# Binder design review: calcineurin-like phosphoesterase domain-containing protein

The target is a calcineurin-like phosphoesterase domain-containing protein from Bacteroidota.

Target sequence: MIAGKTKFLCLNTNALESDYSNPVPDFSFIEQERQKDITRFEQTVVVMHARPTSDQFNNNVASVFQYSIKQFPNLLYCTNGHDHIYQKEDIFKDGIIYYGTPNIGKRQFLIFTITKDHYTHELVSY

Starting binder: MKKILDKLEPINDGKNEAYKHKLGDNEYLIIVIDKDGDALIARVKPDGDDITITIFDVDKDDIDLFEQLFKVIDKLN

Structure prediction before any mutation:
Amino acid sequence: MIAGKTKFLCLNTNALESDYSNPVPDFSFIEQERQKDITRFEQTVVVMHARPTSDQFNNNVASVFQYSIKQFPNLLYCTNGHDHIYQKEDIFKDGIIYYGTPNIGKRQFLIFTITKDHYTHELVSY
Amino acid sequence: MKKILDKLEPINDGKNEAYKHKLGDNEYLIIVIDKDGDALIARVKPDGDDITITIFDVDKDDIDLFEQLFKVIDKLN
């Protein structure tokens, strides 16, 4: 999905939902999205369920996943849910930070502000 | 959750269990949900030349809270 000049790459990354007909992560889909609308966005944000290193991510393909998403124009950051905790980690030591979203039951959420070629974030408690 | 998903537009041609809902001009709700009903919900809103994203993690046991949040978001637009 594209909003403004930012592509939001939305991925189901929960490997427990994988089967022979519906692989997770779906690398065929990721490659299709990489080729779409290439003139309509200038940066990329990944929105996923389970992140690399999670028990429910297929960690056998974590490096392939990293490579695949880094082929997108100007990948700014990744964000994930599922683990129900706030996290901020450069998982692969490549400058791409993965932000875990805390559960709404903890009365917390994240705000990101994307400016032309950079972003800020804030953890909000209420 | 099924009733809320019936009102949402699937993205990715129905792949990756991702949905969107238009809230206003260039303002969207994105929902990525697994089969167990755990959802990552993002409100994507233009803010001048910037984009603001507000992100919530909602598990299946918090479905009443999600429905209340969705109604509040929908009323704002």
């Amino acid at each position: 999905m594209i909003a403004g000049k930012t592509k939001f790459l939305c991925l189901n990354t929960n490997a427990l939902e994988s089967d022979y007909s519906n692989p997770v992560p779906d690398f065929s889909f990721i490659e299709q999205e990489r080729q779409k609308d290439i003139t309509r966005f200038e940066q990329t944000v990944v929105v996923m369920h389970a992140r690399p290193t999670s028990d429910q991510f297929n960690n056998n393909v974590a490096s392939v996943f990293q490579y695949s998403i880094k082929q997108f124009p100007n990948l700014l950051y990744c964000t994930n849910g599922h683990d129900h905790i706030y996290q901020k980690e450069d998982i692969f030591k490549d400058g791409i930070i993965y932000y875990g979203t805390p559960n709404i039951g903890k009365r917390q959420f994240l705000i990101f502000t994307i400016t032309k070629d950079h972003y800020t974030h804030e953890l909000v408690s209420y | 959750m099924k009733k809320i998903l019936d009102k949402l537009e699937p993205i990715n041609d129905g792949k990756n269990e991702a949905y969107k809902h238009k809230l206003g001009d260039n303002e969207y709700l994105i929902i990525v949900i697994d089969k167990d009903g755990d959802a990552l919900i993002a409100r994507v809103k233009p803010d001048g030349d910037d984009i603001t994203i507000t992100i919530f993690d909602v598990d299946k046991d918090d479905i009443d809270l999600f429905e209340q949040l969705f109604k509040v978001i929908d009323k704002l637009n």

All structures and changes in binding described here come from computation, not measurement.

## The binder's sheet and adjoining loops

The first variant is A18I+L40V. In the starting binder, which is the initial reference, Ala18 grazes target Cys10, and Leu40 rests against target Val47, Asn80 and Thr101. Predicted binding is essentially unchanged, and neither substitution is kept. Ile18 reaches target Cys10, Leu11 and Phe29, while Val40 shifts to target His49 and Gly81, so a gain may be offsetting a loss.

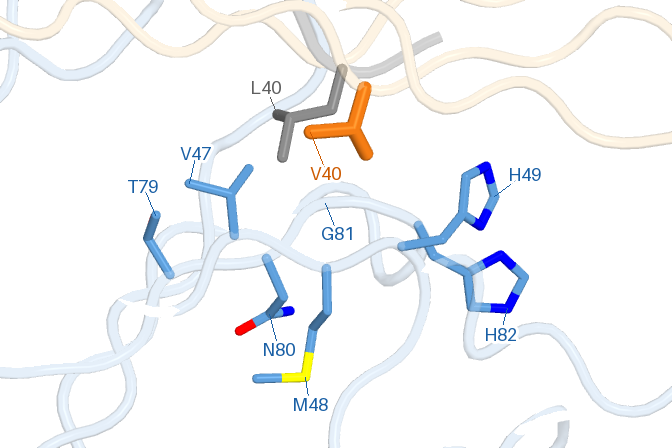
L40V beside target Val47, His49, Asn80 and Gly81, with the old side chain gray, the new one orange and target residues blue. The close-ups each come from a single predicted structure, whose polar contacts are dashed; some don't hold up in repeat predictions, and the text doesn't count them.

I51F+F56V+D59T alters Ile51, backbone-paired with target Ile114; Phe56, lying on target Ile104 and Phe109; and Asp59, skimming target His84 and Asn103. The modelled interaction stays about level, so the reference stands. Phe51 adds contact with target Ala3 and Gly4, while Val56 and Thr59 keep their predecessors' partners. The preserved pairing and packing probably explain the tolerance.

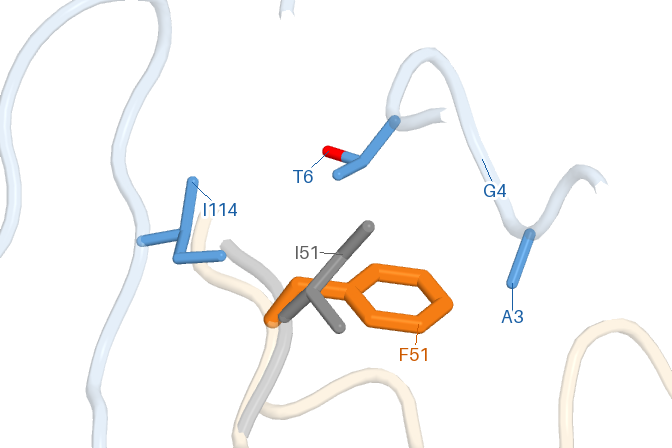
I51F near target Ala3, Gly4 and Ile114.

N12Y+K35R replaces Asn12, which hydrogen-bonds to the target's Cys10 backbone and touches its Phe29, and Lys35, which contacts target Glu17. The pair is computed to be neutral and is set aside. Both new residues preserve those contacts, and Tyr12's extra packing against target Cys10 and Glu33 brings no evident benefit.

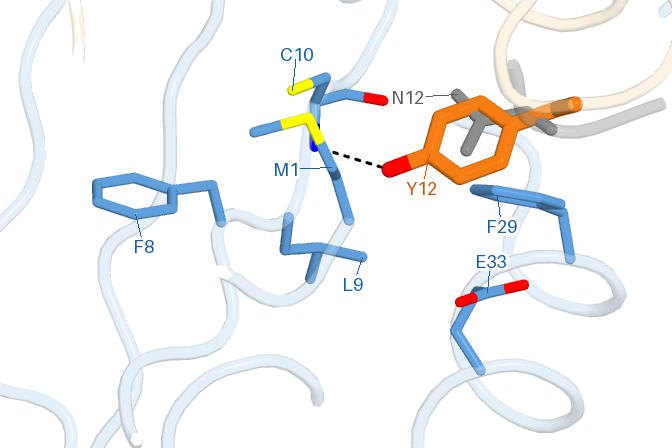
N12Y with target Cys10, Phe29 and Glu33.

In A39P+P46V, the outgoing Ala39 brushes target His49, and Pro46 has no lasting target contact. Predicted binding is improved, and this variant becomes the reference. Val46 settles against target Ala3 and Gly4, and binder Asn12 now hydrogen-bonds to target Asp26. Pro39 has no stable partner but may stiffen its loop. Either substitution could be responsible.

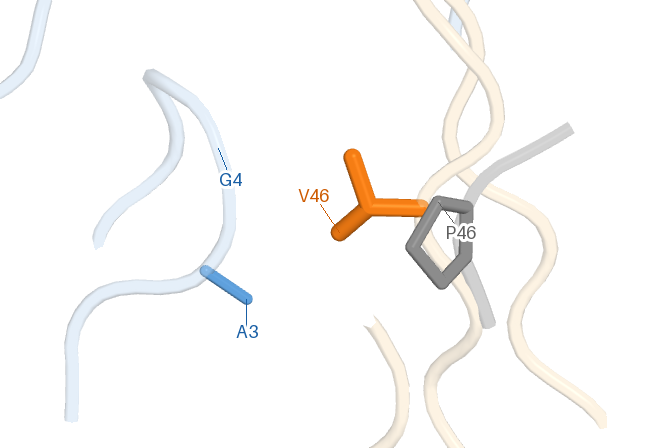
P46V next to target Ala3 and Gly4.

## Hydrophobic patches and their polar borders

L40A+L65Q removes two binder leucines: Leu40, now against target Asn80, Gly81 and Thr101, and Leu65, against target Ile104. The modelled interaction gets weaker, so both leucines stay. Ala40 only grazes target Met48 and His49, whereas Gln65 still meets target Ile104 and adds a hydrogen bond to target Asn103. Lost bulk at position 40 is a plausible cause, though it is not isolated.

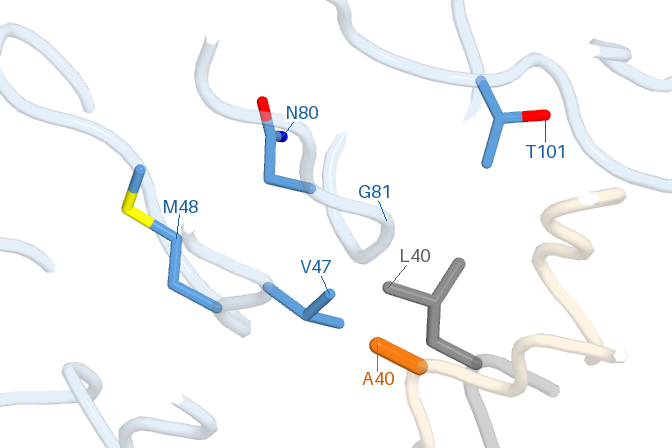
L40A among target Val47, Asn80, Gly81 and Thr101.

Next is K35E+V44A+T52S. Lys35 contacts target Glu17 and Ser18, Val44 covers target Met1 and Phe8, and Thr52 skims target Ile111 through Thr113. The combination is computed to be unfavorable and is dropped. Glu35 puts negative charge beside target Glu17, Ala44 loses its packing, and Ser52 remains marginal. Repulsion and lost hydrophobic contact may both contribute.

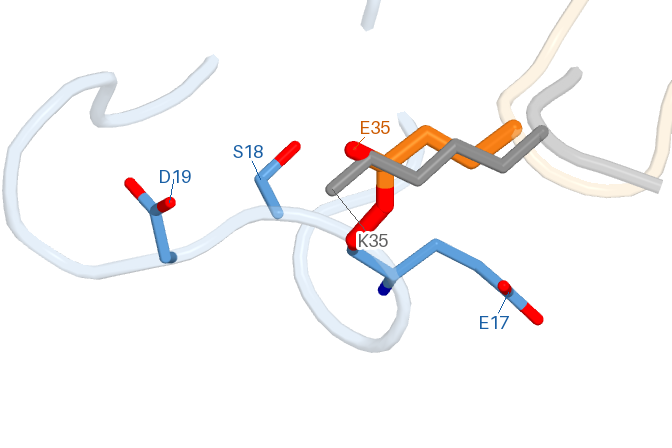
K35E beside target Glu17, Ser18 and Asp19.

N12M+D36L+D50N changes Asn12, hydrogen-bonded to target Asp26; Asp36, near the like-charged target Glu17; and Asp50, hydrogen-bonded to target Thr115. Predicted binding is reduced, leaving the reference in place. Met12 still touches target Phe29, but both hydrogen bonds vanish and Leu36 finds no partner. Those losses seem to outweigh any relief from repulsion.

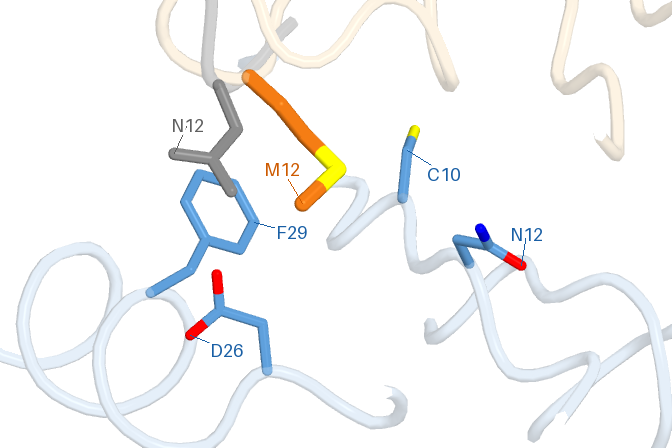
N12M near target Cys10, Asp26 and Phe29.

T52Q+L69A involves two lightly engaged binder residues, Thr52 near target Ile111 and Leu69 near target Ile104. The modelled interaction weakens, and neither substitution is retained. Gln52 meets target Ile111 and Ala69 meets target Phe109 and Tyr126, but binder Leu40 and Val46 lose target Thr101 and Gly4, respectively. Shrinking a helix residue may shift the binder's seating; the local contacts alone do not explain the result.

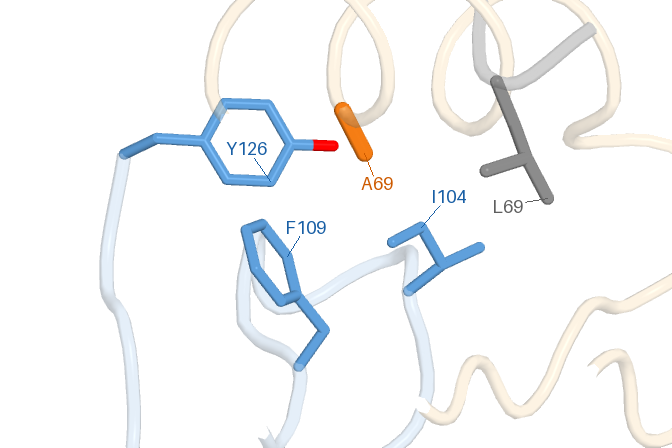
L69A with target Ile104, Phe109 and Tyr126, the old binder overlaid on the new pose.

V44S+F56L exchanges Val44, on target Met1 and Phe8, and Phe56, on target Ile104 and Phe109. This pair is computed to be unfavorable and is discarded. Ser44 scarcely reaches target Met1, and Leu56 keeps only target Phe109. Both variants that shrink Val44 fare worse, suggesting that its packing matters. Losing target Ile104, which the tolerated Val56 retained, may also count.

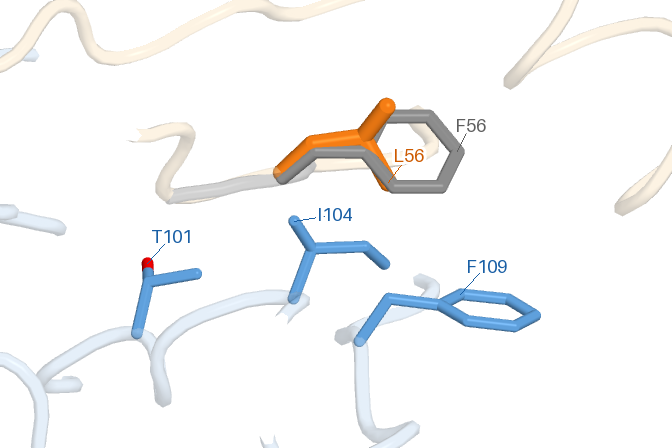
F56L beside target Thr101, Ile104 and Phe109.

## The pairing strand and neighboring helix

I53V+D57E falls on the binder strand that pairs with the target's backbone. Ile53 contacts target Phe8, Phe112 and Ile114, while Asp57 hydrogen-bonds to target His84 and touches target Thr101 and Asn103. The modelled interaction gets stronger, making this the reference. Val53 keeps target Phe8 and the backbone pairing with target Phe112. Glu57 hydrogen-bonds to the target's His84, Asn103 and His82 backbone, and adds backbone pairing with its Pro102. Glutamate's longer reach is the likelier explanation, although the substitutions are not tested separately.

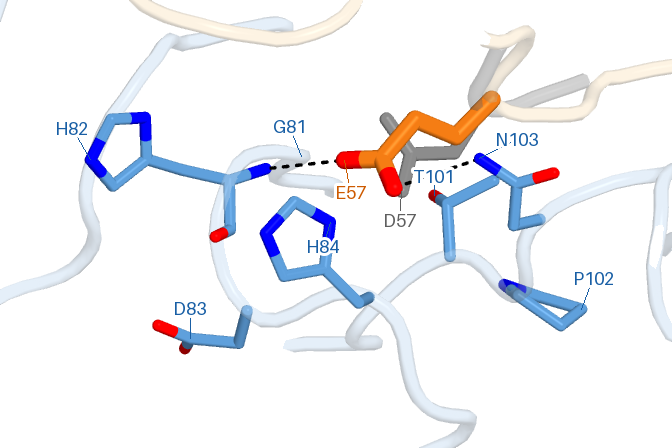
D57E among target His82, His84, Pro102 and Asn103.

V53R+D59L replaces Val53, against target Phe8, and Asp59, now hydrogen-bonded to target Asn103. Predicted binding is sharply reduced, and the reference holds. Arg53 hydrogen-bonds to target Thr79 but brings a charge into largely hydrophobic surroundings, which is probably costly. Leu59 touches target His84 and Asn103 but cannot supply the former side-chain hydrogen bond.

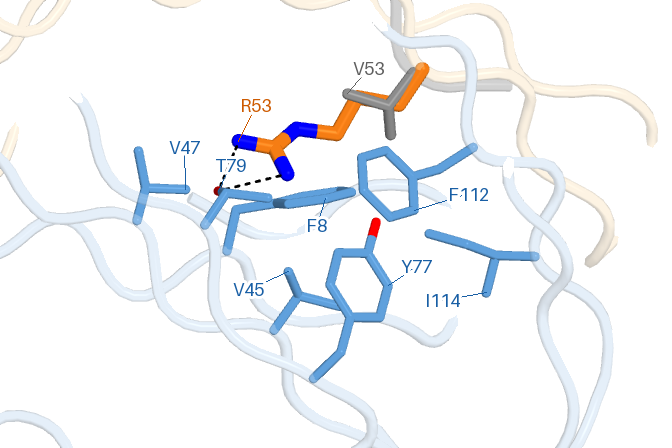
V53R amid target Phe8, Thr79, Phe112 and Ile114.

In T54V+L69Y+N77Q, the outgoing Thr54 lies on target Phe109, Leu69 now rests on target Ile104, and Asn77 brushes target Ile111. The set is computed to be favorable and is carried forward as the reference. Val54 and Tyr69 keep the same partners and Gln77 stays peripheral, while binder Val72 and Leu76 gain target Tyr126 and Phe109, respectively. Closer hydrophobic packing along the helix may explain the gain, with no single substitution clearly responsible.

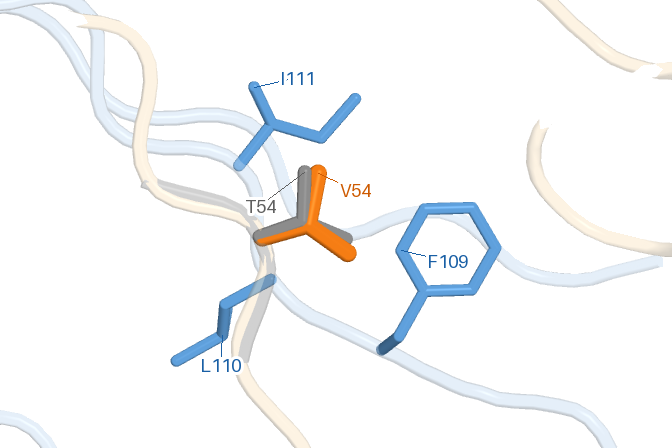
T54V alongside target Phe109, Leu110 and Ile111.

I55L+E57Y+D59N changes Ile55, against target Thr101, Leu110 and Phe112; Glu57, bonded to target His82, His84 and Asn103; and Asp59, also bonded to target Asn103. The modelled interaction becomes weaker, and the variant is not adopted. Leu55 trades target Phe112 for Thr79, and Asn59 keeps its bond. Tyr57 lies against target Gly81, His82 and His84 with its backbone pairing intact, but lacks glutamate's side-chain hydrogen bonds, a likely source of the loss.

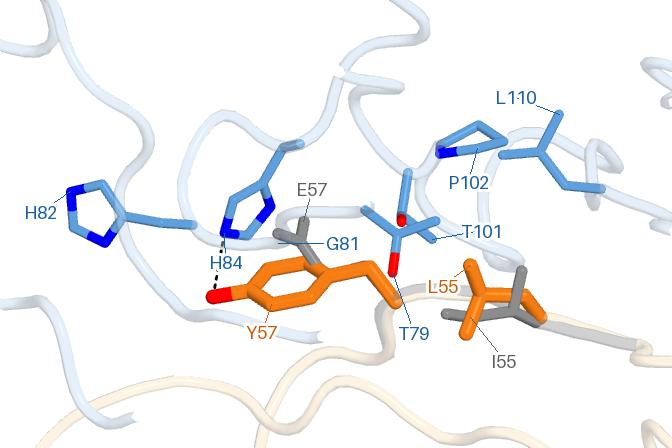
E57Y and I55L with target Thr79, His82, His84, Thr101 and Leu110.

## Contacts across the sheet and its flanks

N16G+Y19F+I51A trims Asn16, which bonds to the target's Cys10 backbone and touches its Phe29; Tyr19, which has no regular target partner; and Ile51, which contacts target Ile114. Predicted binding is about the same, so the reference remains. Gly16 and Phe19 make no lasting contact, while Ala51 preserves the backbone pairing. A new salt bridge from binder Lys15 to target Asp26 may compensate for the losses.

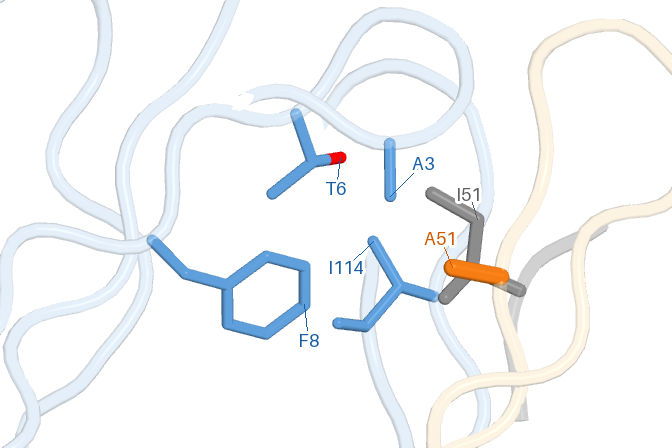
I51A near target Ala3, Phe8 and Ile114.

I30V+V72I alters Ile30, on target Met1, Phe8 and Cys10, and Val72, on target Tyr126. The exchange is computed to be roughly neutral and is not kept. Val30 retains only target Met1, and Ile72 stays on target Tyr126. Binder Val32 and Ile51 pick up target Cys10 and Phe8, respectively, apparently covering the vacated surface.

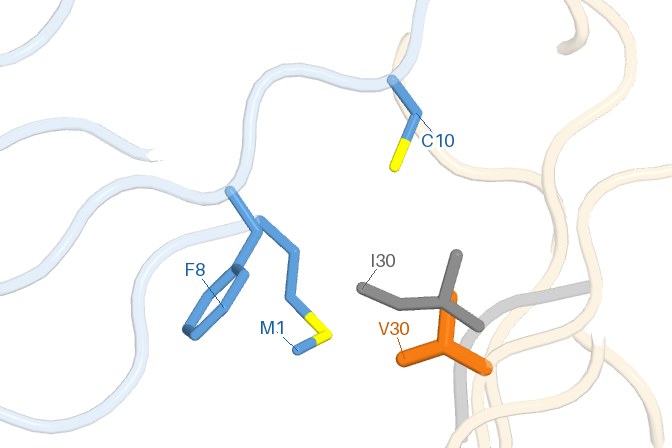
I30V with target Met1, Phe8 and Cys10.

K35G+V54R replaces Lys35, which contacts target Glu17, and Val54, which lies on target Phe109. The modelled interaction gets much weaker, and both substitutions are rejected. Gly35 retains only the backbone hydrogen bond. Arg54 still touches target Phe109, but binder Glu57 loses its bond to target Asn103 and its packing against target His84. A looser loop and a bulky charge on the pairing strand could both contribute.

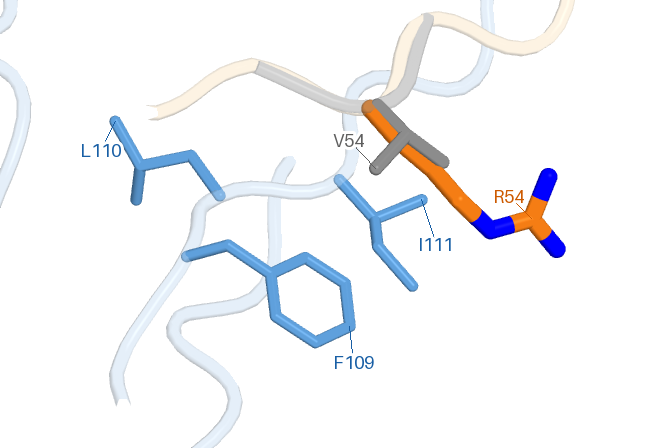
V54R alongside target Phe109, Leu110 and Ile111.

## The whole interface

The best design carries A39P+P46V+I53V+T54V+D57E+L69Y+N77Q. Its predicted binding is greatly improved over the start, and its interface is modelled with confidence.

Final binder: MKKILDKLEPINDGKNEAYKHKLGDNEYLIIVIDKDGDPLIARVKVDGDDITVVIFEVDKDDIDLFEQYFKVIDKLQ

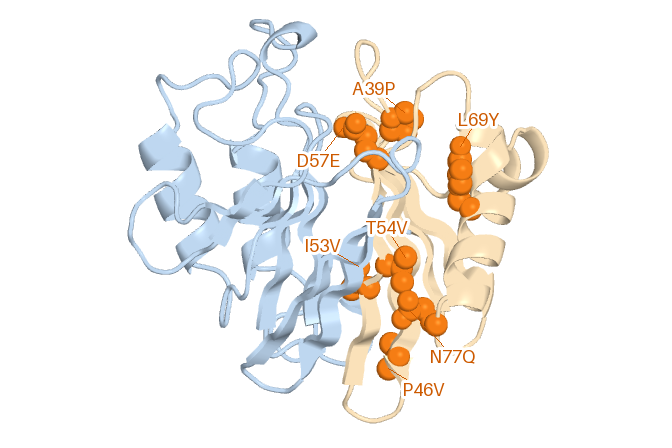
The final complex, with the target pale blue, the binder pale orange and side chains that differ from the start as orange spheres.

The predictions favor a binder strand whose positions 51, 53, 55 and 57 pair with the backbone of target Ile114, Phe112, Leu110, Ile104 and Pro102. Along it, they favor branched hydrophobic residues at 53 to 55, a hydrophobic residue at 56 spanning target Ile104 and Phe109, and glutamate at 57 reaching target His82, His84 and Asn103. Side-chain size at 51 appears to matter little.

Around that strand, the favored binder has Val44 and Val46 covering the target's N-terminal segment, Leu40 against target Asn80 and Thr101, and a hydrophobic helix face against target Ile104, Phe109 and Tyr126. Its loops place Asn12 by target Asp26 and lysine or arginine at 35 by target Glu17.

Because the substitutions come in groups, the cautions are inferences. The predictions argue against arginine at binder position 53 or 54, very small residues at 40, 44 or 69, glutamate or glycine at 35, and trading the hydrogen bonds at 57 for bulk.